Client: My target is a winged helix-turn-helix domain-containing protein from Polyangium: MPDEVARFIADHITSVEQLEILLLLRSTPEEEWTARAISESLRTSEQSVSRRLADLESGGLVASRPGSAQRVYQYAPATDALRDGVTNLSSAYTELRYKVLDSIFSNPISNLHVYAEGFRFRKDRDG

My starting nanobody is: QVQLQESGGGLVQPGGSLRLSCAASGTIFSLLSSGWYRQAPGKERELVASIDLFNQIKYAESVEGRFTISRDNVKNTLYLQMNSLKPEDTAMYYCRDLLRESWGQGTQVTVSS

This is the structural model for those sequences.
């Protein structure tokens, strides 16, 4: 897996949920989504989706605005470097699925949510 | 809280078949992004097959063409059909919900001649 993809994951992606939200929005770049609509698509909680969306917005990958009932979110990389990073990550998720998942689950920031059942290699490293 | 329970493991001869099942319970949701992992004695867990939110499926090279992952979103059940089994497939097989990062208890598959 290219080093730039691994770095991008380390900087921006703390969970598979966050990655799949990002890729969902990227696949529908002209559409605006509420956290509720995303949570229904992923069959996850609206609260968890809102937390991931806030992180993605803070990282410059997603933008939001007030909507009629809820905030709406859209794929909006703030720089060409961020856009290229997501494109490269999307390609790696398709072609190098195992390595992308391993990289996400090994990210130290991912431990802040739920990590009790993480991958064995991380447990072996942390002891 | 999600609970995952695997079943369908057992002892089988080389060339045989098994179908693993993973039932999800606890909260009302589906296994939209999920996968099967395995761990052979003395080895680390490895991804065998996964399915993502977009229904894109990826297999480990060692099982491609022999294993088939599928899911039933009504029953919240993930399946792994394993055909043409080899001694190298001997391992504890684990179901994983990738979105909630939770694991099942595992089911043993043993392929011996």

Where do they meet?

Consultant: On a helical face of the target that includes Val16, Glu20, Leu24, Arg97 and Phe105, and at the loop around its Arg43. All three of the nanobody's CDR loops take part. Numbering is sequential along each chain, rather than by an antibody scheme. Every structure and binding effect I describe is computed, not measured.

Client: Would ordering Ser50→Asp/Phe54→Leu give me a better binder?

Consultant: No, a much worse one is predicted, with no reliable pose. In CDR2, Ser50 hydrogen-bonds to target Arg97, and Phe54 lies against target Leu23, Leu24 and Ser27. Leucine may cover that patch less well, but either mutation could be responsible.

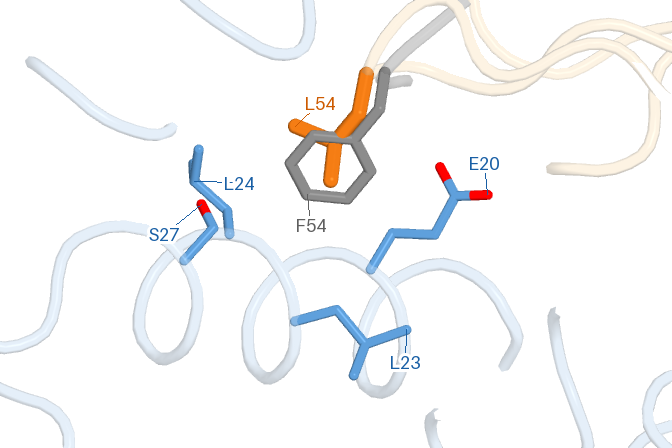
Phe54→Leu beside target Leu23, Leu24 and Ser27, with the old side chain gray, the new one orange and target residues blue. Each close-up shows one of several predicted models, with close polar atoms joined by dashes; the text goes by what most predictions agree on, which may be fewer bonds.

Client: How does Ser33→Asp/Ser102→Thr change binding?

Consultant: It sharply erodes predicted binding, leaving the pose uncertain. Ser33 in CDR1 hydrogen-bonds to target Glu20, while Ser102 in CDR3 has no lasting contact. I suspect repulsion between aspartate and that glutamate.

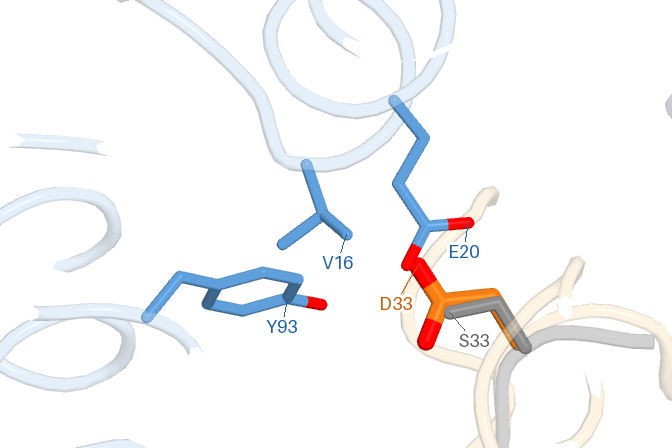
Ser33→Asp overlaid on the incumbent's pose, near target Val16, Glu20 and Tyr93.

Client: Gain, loss or no change from Phe29→Gly/Leu99→Ser?

Consultant: A large predicted loss, without a credible pose. Phe29 in CDR1 only grazes target Arg43, but Leu99 in CDR3 nestles among target Val16, Glu17, Glu20, Leu42 and Thr44. A small, polar serine probably leaves that space unfilled.

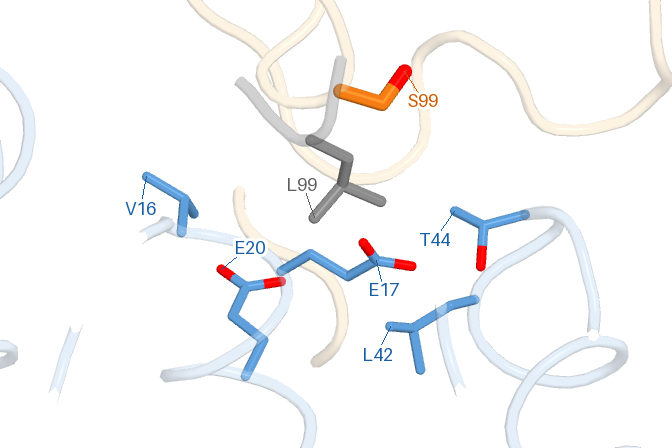
Leu99→Ser overlaid on the incumbent's pose, among target Val16, Glu17, Glu20, Leu42 and Thr44.

Client: Is Phe29→Ala/Glu101→Asn predicted to improve on the incumbent?

Consultant: Yes, an improvement, so it becomes the incumbent. Ala29 gives up the faint touch on target Arg43, and Asn101 in CDR3 rests on target Phe105 as the glutamate does. Binder Ile28 gains contact with target Ser45. A neutral amide may suit the aromatic ring better, or CDR1 may settle more closely; the pair doesn't separate these.

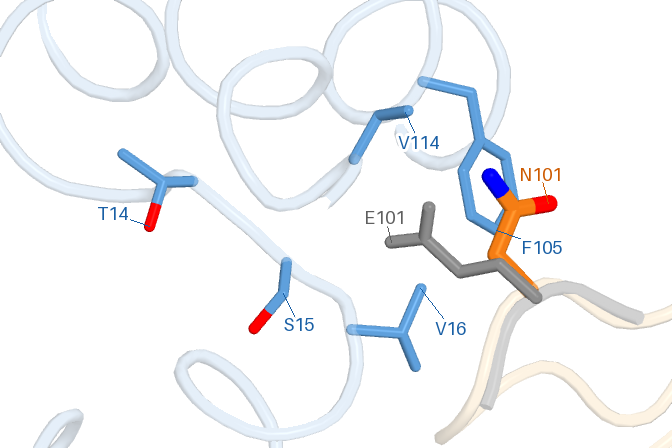
Glu101→Asn near target Val16 and Phe105.

Client: Would Ser33→Asn/Asp52→Gln give me a better binder than I have now?

Consultant: No, a far weaker one is expected, and no clear pose emerges. Asp52 in CDR2 forms a salt bridge with target Arg97, though it also sits near the like-charged target Glu20. Glutamine removes that repulsion but forfeits the bridge, while asparagine may disturb the hydrogen bond Ser33 makes.

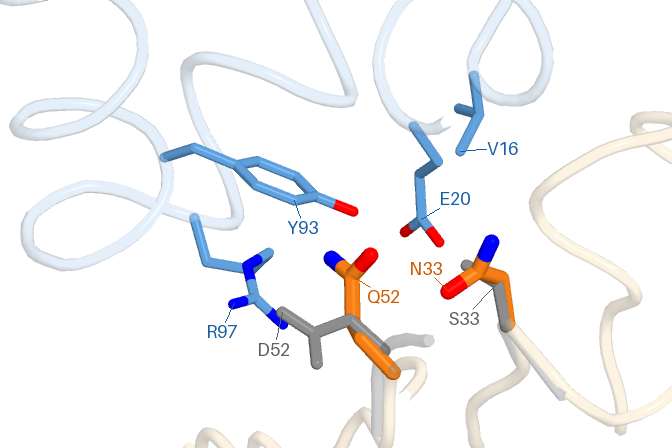
Ser33→Asn/Asp52→Gln overlaid on the incumbent's pose, near target Glu20, Tyr93 and Arg97.

Client: What does Asp52→Gly alone do to binding?

Consultant: It severely erodes computed binding, and the nanobody finds no convincing placement. Glycine can neither pair with target Arg97 nor pack against it, and it may loosen the loop. The aspartate seems worth more than its proximity to target Glu20 costs.

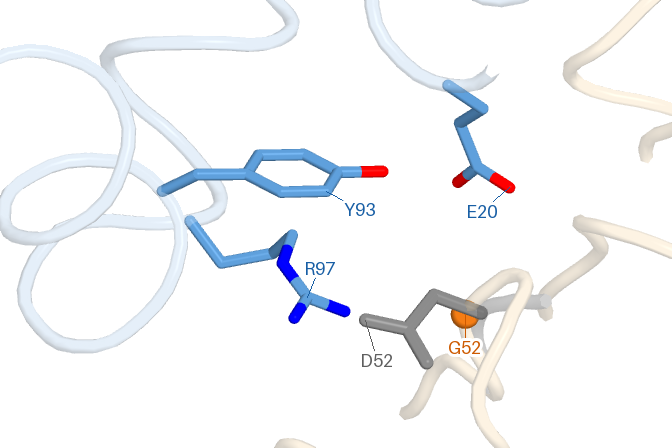
Asp52→Gly overlaid on the incumbent's pose, near target Glu20, Tyr93 and Arg97.

Client: Gain, loss or no change from Ser33→Lys/Phe54→Tyr?

Consultant: A heavy predicted loss, with the pose unresolved. Lysine could in principle pair with target Glu20, but may be too long for the serine's place. Tyrosine adds a polar hydroxyl where Phe54 meets target Leu23 and Leu24. Either could be costly.

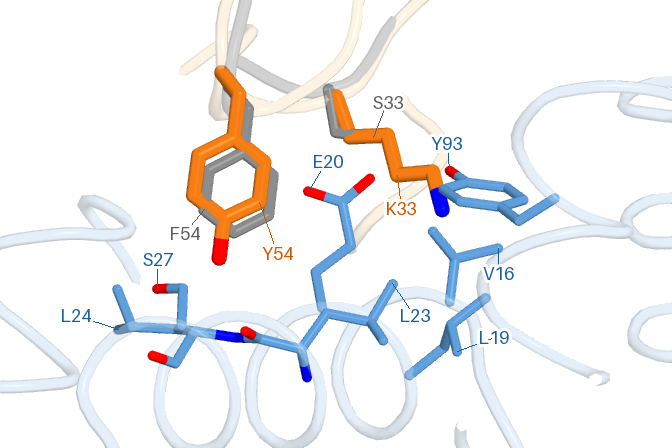
Ser33→Lys/Phe54→Tyr overlaid on the incumbent's pose, near target Glu20, Leu23 and Leu24.

Client: Does Leu32→Ile/Ser50→Ile improve on the incumbent?

Consultant: No, it is predicted to be roughly equal, so the incumbent stays. Ile32 in CDR1 keeps leucine's contacts with target Leu42 and Arg43. Ile50 trades the hydrogen bond to target Arg97 for packing against that arginine and target Tyr98. Binder Leu53 likewise swaps its backbone hydrogen bond to target Glu20 for packing, and binder Leu98 leaves target Leu101. The exchanges appear to balance.

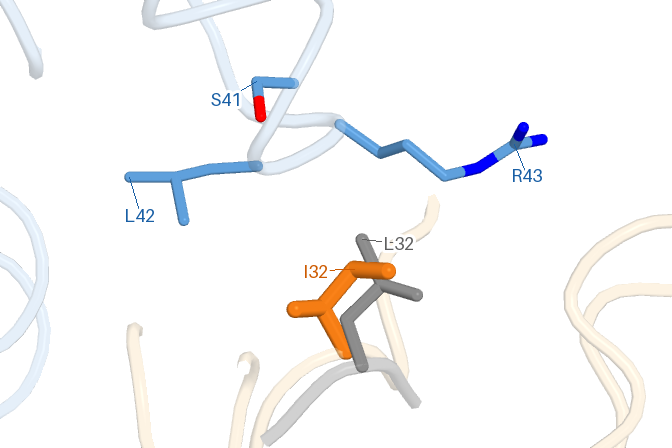
Leu32→Ile beside target Ser41, Leu42 and Arg43.

Client: Would ordering Asp52→Lys/Arg96→Gly get me a better binder?

Consultant: No, it is modelled as much worse, with no dependable pose. Lysine puts a positive charge beside target Arg97 in place of the salt bridge. Glycine removes the CDR3 side chain with which Arg96 leans on target Phase-facing packing surface Phe105. Both plausibly hurt.

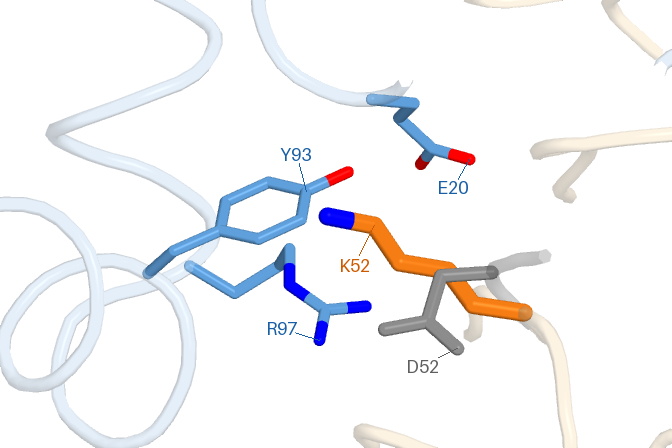
Asp52→Lys overlaid on the incumbent's pose, near target Glu20, Tyr93 and Arg97.

Client: How does Ser33→Pro/Leu98→Lys affect binding?

Consultant: It greatly erodes expected binding, and the pose is in doubt. Proline has no hydroxyl to offer target Glu20. Binder Leu98, in CDR3, sits against target Val16, Leu101 and Phe105, a greasy patch that probably suits a charged lysine poorly.

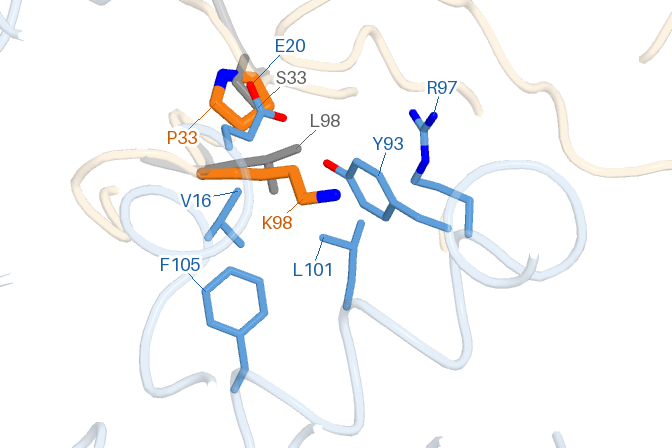
Ser33→Pro/Leu98→Lys overlaid on the incumbent's pose, near target Val16, Glu20, Leu101 and Phe105.

Client: Gain, loss or no change from Ser33→Lys/Leu99→His?

Consultant: A steep predicted loss, with no trustworthy pose. Lysine again displaces the serine that bonds to target Glu20. Histidine, flat and polar, may fit badly where Leu99 meets target Val16 and Leu42. Their shares can't be separated.

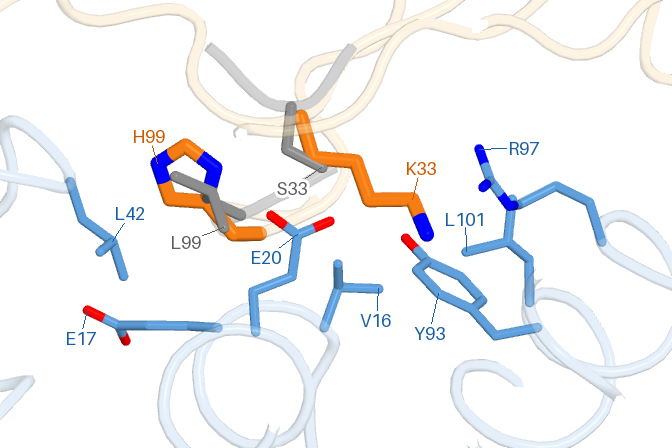
Ser33→Lys/Leu99→His overlaid on the incumbent's pose, near target Val16, Glu17, Glu20 and Leu42.

Client: Is Ile28→Leu/Arg100→Asp an improvement on the incumbent?

Consultant: No, a long step backward in the predictions, without a settled pose. Ile28 lies along target Arg43, Thr44 and Ser45, and Arg100 in CDR3 hydrogen-bonds to the backbone of that Arg43. Leucine changes the shape, and aspartate lacks arginine's reach and donor groups, so both holds on this loop may suffer.

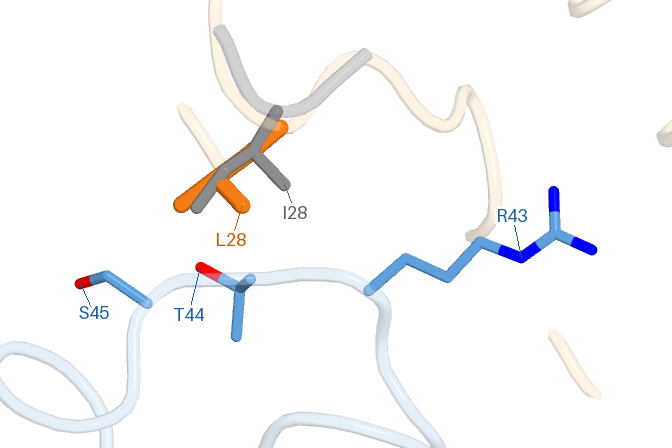
Ile28→Leu overlaid on the incumbent's pose, beside target Arg43, Thr44 and Ser45.

Client: Would Ser50→Tyr give me a better binder?

Consultant: No, a much poorer one is predicted, with no firm pose. Isoleucine is tolerated here in the earlier pair without serine's hydrogen bond to target Arg97, so the likelier trouble is that the ring is too bulky.

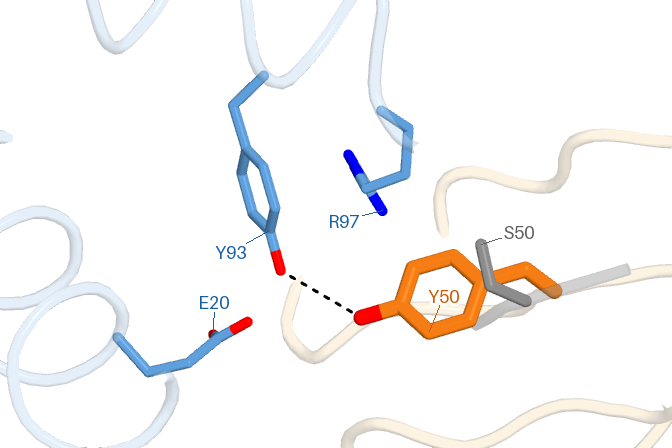
Ser50→Tyr near target Glu20, Tyr93 and Arg97.

Client: What does Ser33→His/Phe54→Tyr do to binding?

Consultant: It badly erodes modelled binding, and the placement is unclear. Histidine may crowd target Glu20, while tyrosine again brings a hydroxyl toward target Leu23 and Leu24. Every Ser33 replacement so far fares poorly, but always alongside another mutation.

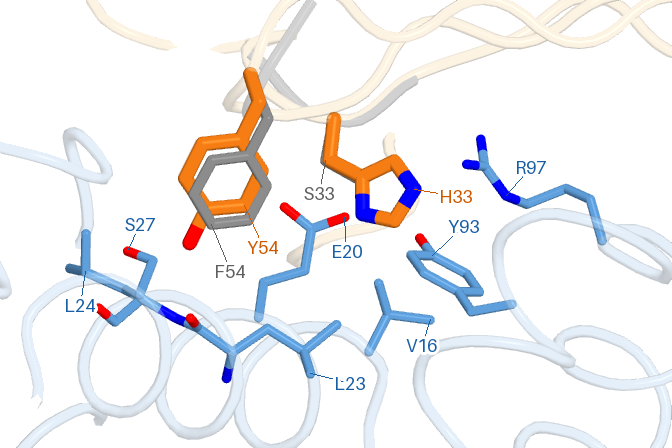
Ser33→His/Phe54→Tyr overlaid on the incumbent's pose, near target Glu20, Leu23 and Leu24.

Client: Gain, loss or no change from Leu32→Arg/Asp52→Pro?

Consultant: A large computed loss, and the pose shifts. Arg32 hydrogen-bonds to the backbone of target Ser41, but leaves target Leu42 and brings like charge against target Arg43. Pro52 touches target Tyr93 and Arg97 with no salt bridge. Binder Asn55 gains a hydrogen bond to that Arg97, apparently too little compensation: Phe54 slips off target Leu23, and binder Gln56 and Asn73 lose hydrogen bonds to target Thr94 and Arg43, respectively.

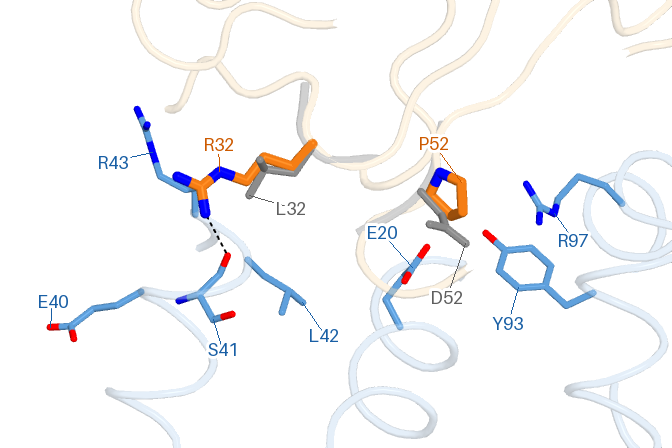
Leu32→Arg/Asp52→Pro near target Ser41, Leu42, Arg43, Tyr93 and Arg97.

Client: Does Leu99→Glu improve on the incumbent?

Consultant: No, it is a major predicted setback, lacking a reliable pose. It puts an acid beside target Glu17 and Glu20 and takes a hydrophobic partner from target Val16 and Leu42. Together with the serine and histidine mutants, this suggests the spot needs nonpolar bulk.

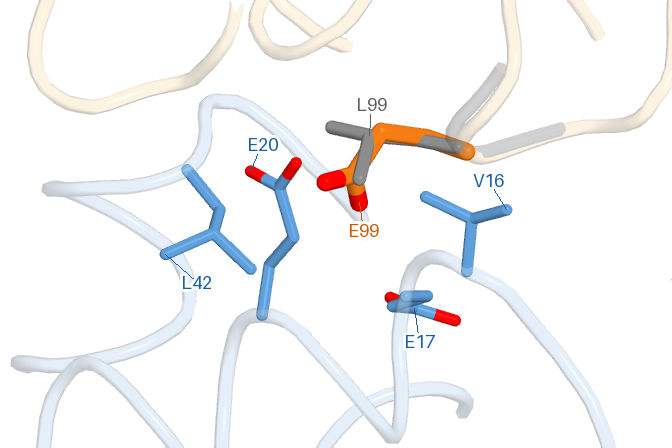
Leu99→Glu overlaid on the incumbent's pose, among target Val16, Glu17, Glu20 and Leu42.

Client: Would ordering Leu32→Met give me a better binder?

Consultant: Yes, a better one is predicted, and it becomes the incumbent. Leucine touches target Leu42 and Arg43, whereas methionine here touches only the arginine, so the contacts don't explain the gain. Its flexible, uncharged chain may simply lie more comfortably along the arginine.

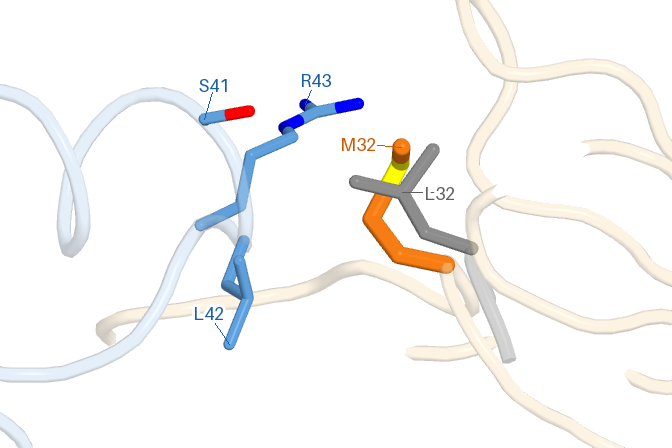
Leu32→Met beside target Ser41, Leu42 and Arg43.

Client: How does Ser30→Gly/Gln56→Leu change binding?

Consultant: It boosts predicted binding, and both mutations carry forward. In CDR1, Ser30 packs against target Arg43 and hydrogen-bonds to its backbone; glycine merely brushes it. In CDR2, Gln56 hydrogen-bonds to target Thr94; leucine just skims that residue and target Arg97. Meanwhile binder Leu53 gains contact with target Leu24, and Leu99 with target Thr44. Closer packing may outweigh the lost bonds, though neither mutation can take sole credit.

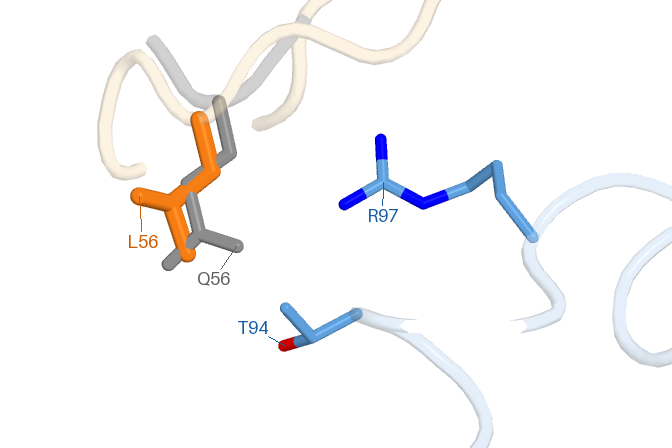
Gln56→Leu near target Thr94 and Arg97.

Client: Gain, loss or no change from Ala29→Asp/Met32→Gln?

Consultant: A large predicted loss, with no convincing pose. Ala29 scarcely reaches target Arg43, while Met32 in the incumbent rests on both that arginine and target Leu42. Glutamine may be too polar there, and aspartate may unsettle CDR1 despite the positive charge nearby.

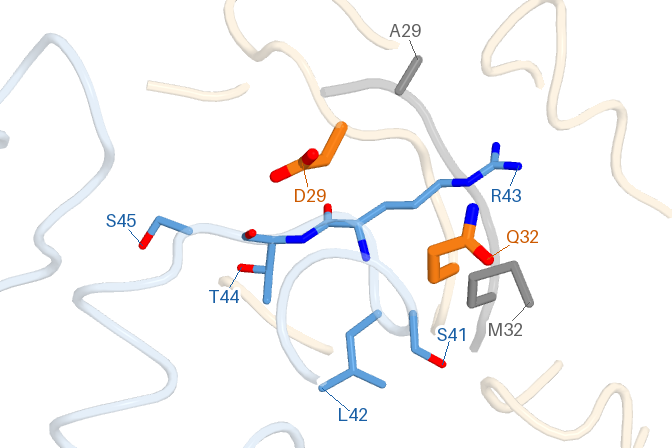
Ala29→Asp/Met32→Gln near target Leu42, Arg43, Thr44 and Ser45.

Client: Which design is best overall?

Consultant: The one carrying Phe29→Ala/Ser30→Gly/Leu32→Met/Gln56→Leu/Glu101→Asn. It is predicted to bind far better than the start, with a confidently modelled interface. Its sequence is: QVQLQESGGGLVQPGGSLRLSCAASGTIAGLMSSGWYRQAPGKERELVASIDLFNLIKYAESVEGRFTISRDNVKNTLYLQMNSLKPEDTAMYYCRDLLRNSWGQGTQVTVSS

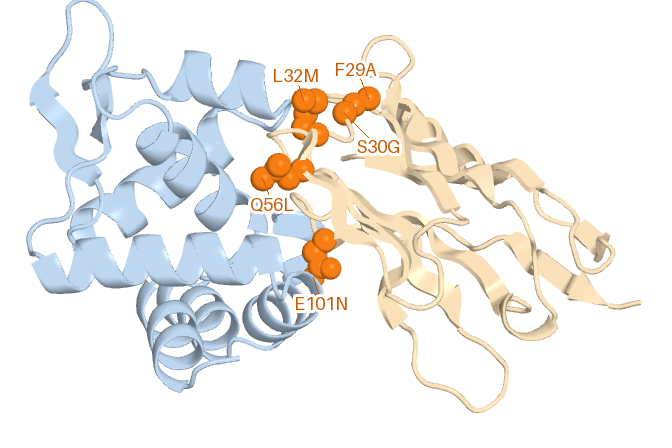
The whole final complex, with the target pale blue, the binder pale orange and side chains that differ from the start as orange spheres.

Client: So what does this target want from a binder?

Consultant: The predictions favor an aspartate at binder position 52 to pair with target Arg97, and a nonpolar leucine at 99 against target Val16 and Leu42. They favor methionine at 32, beside target Leu42 and Arg43, and a modest side chain at 50. Single mutations support each of these choices.

On the weaker evidence of paired mutations, they favor keeping binder Ser33 for target Glu20, Phe54 for the target's Leu23 and Leu24, and binder Leu98 and Arg96 around target Phe105. Binder Ile28 and Arg100 hold the target's Arg43 loop, with small residues favored at binder positions 29 and 30, leucine at 56 and asparagine at 101.

They argue against losing the salt bridge, an aromatic ring at 50, new acids facing target Glu17 and Glu20, positive charges beside the target's arginines, and polar groups in the hydrophobic contacts. Hydrogen bonds from binder positions 30 and 56 look expendable when the packing holds.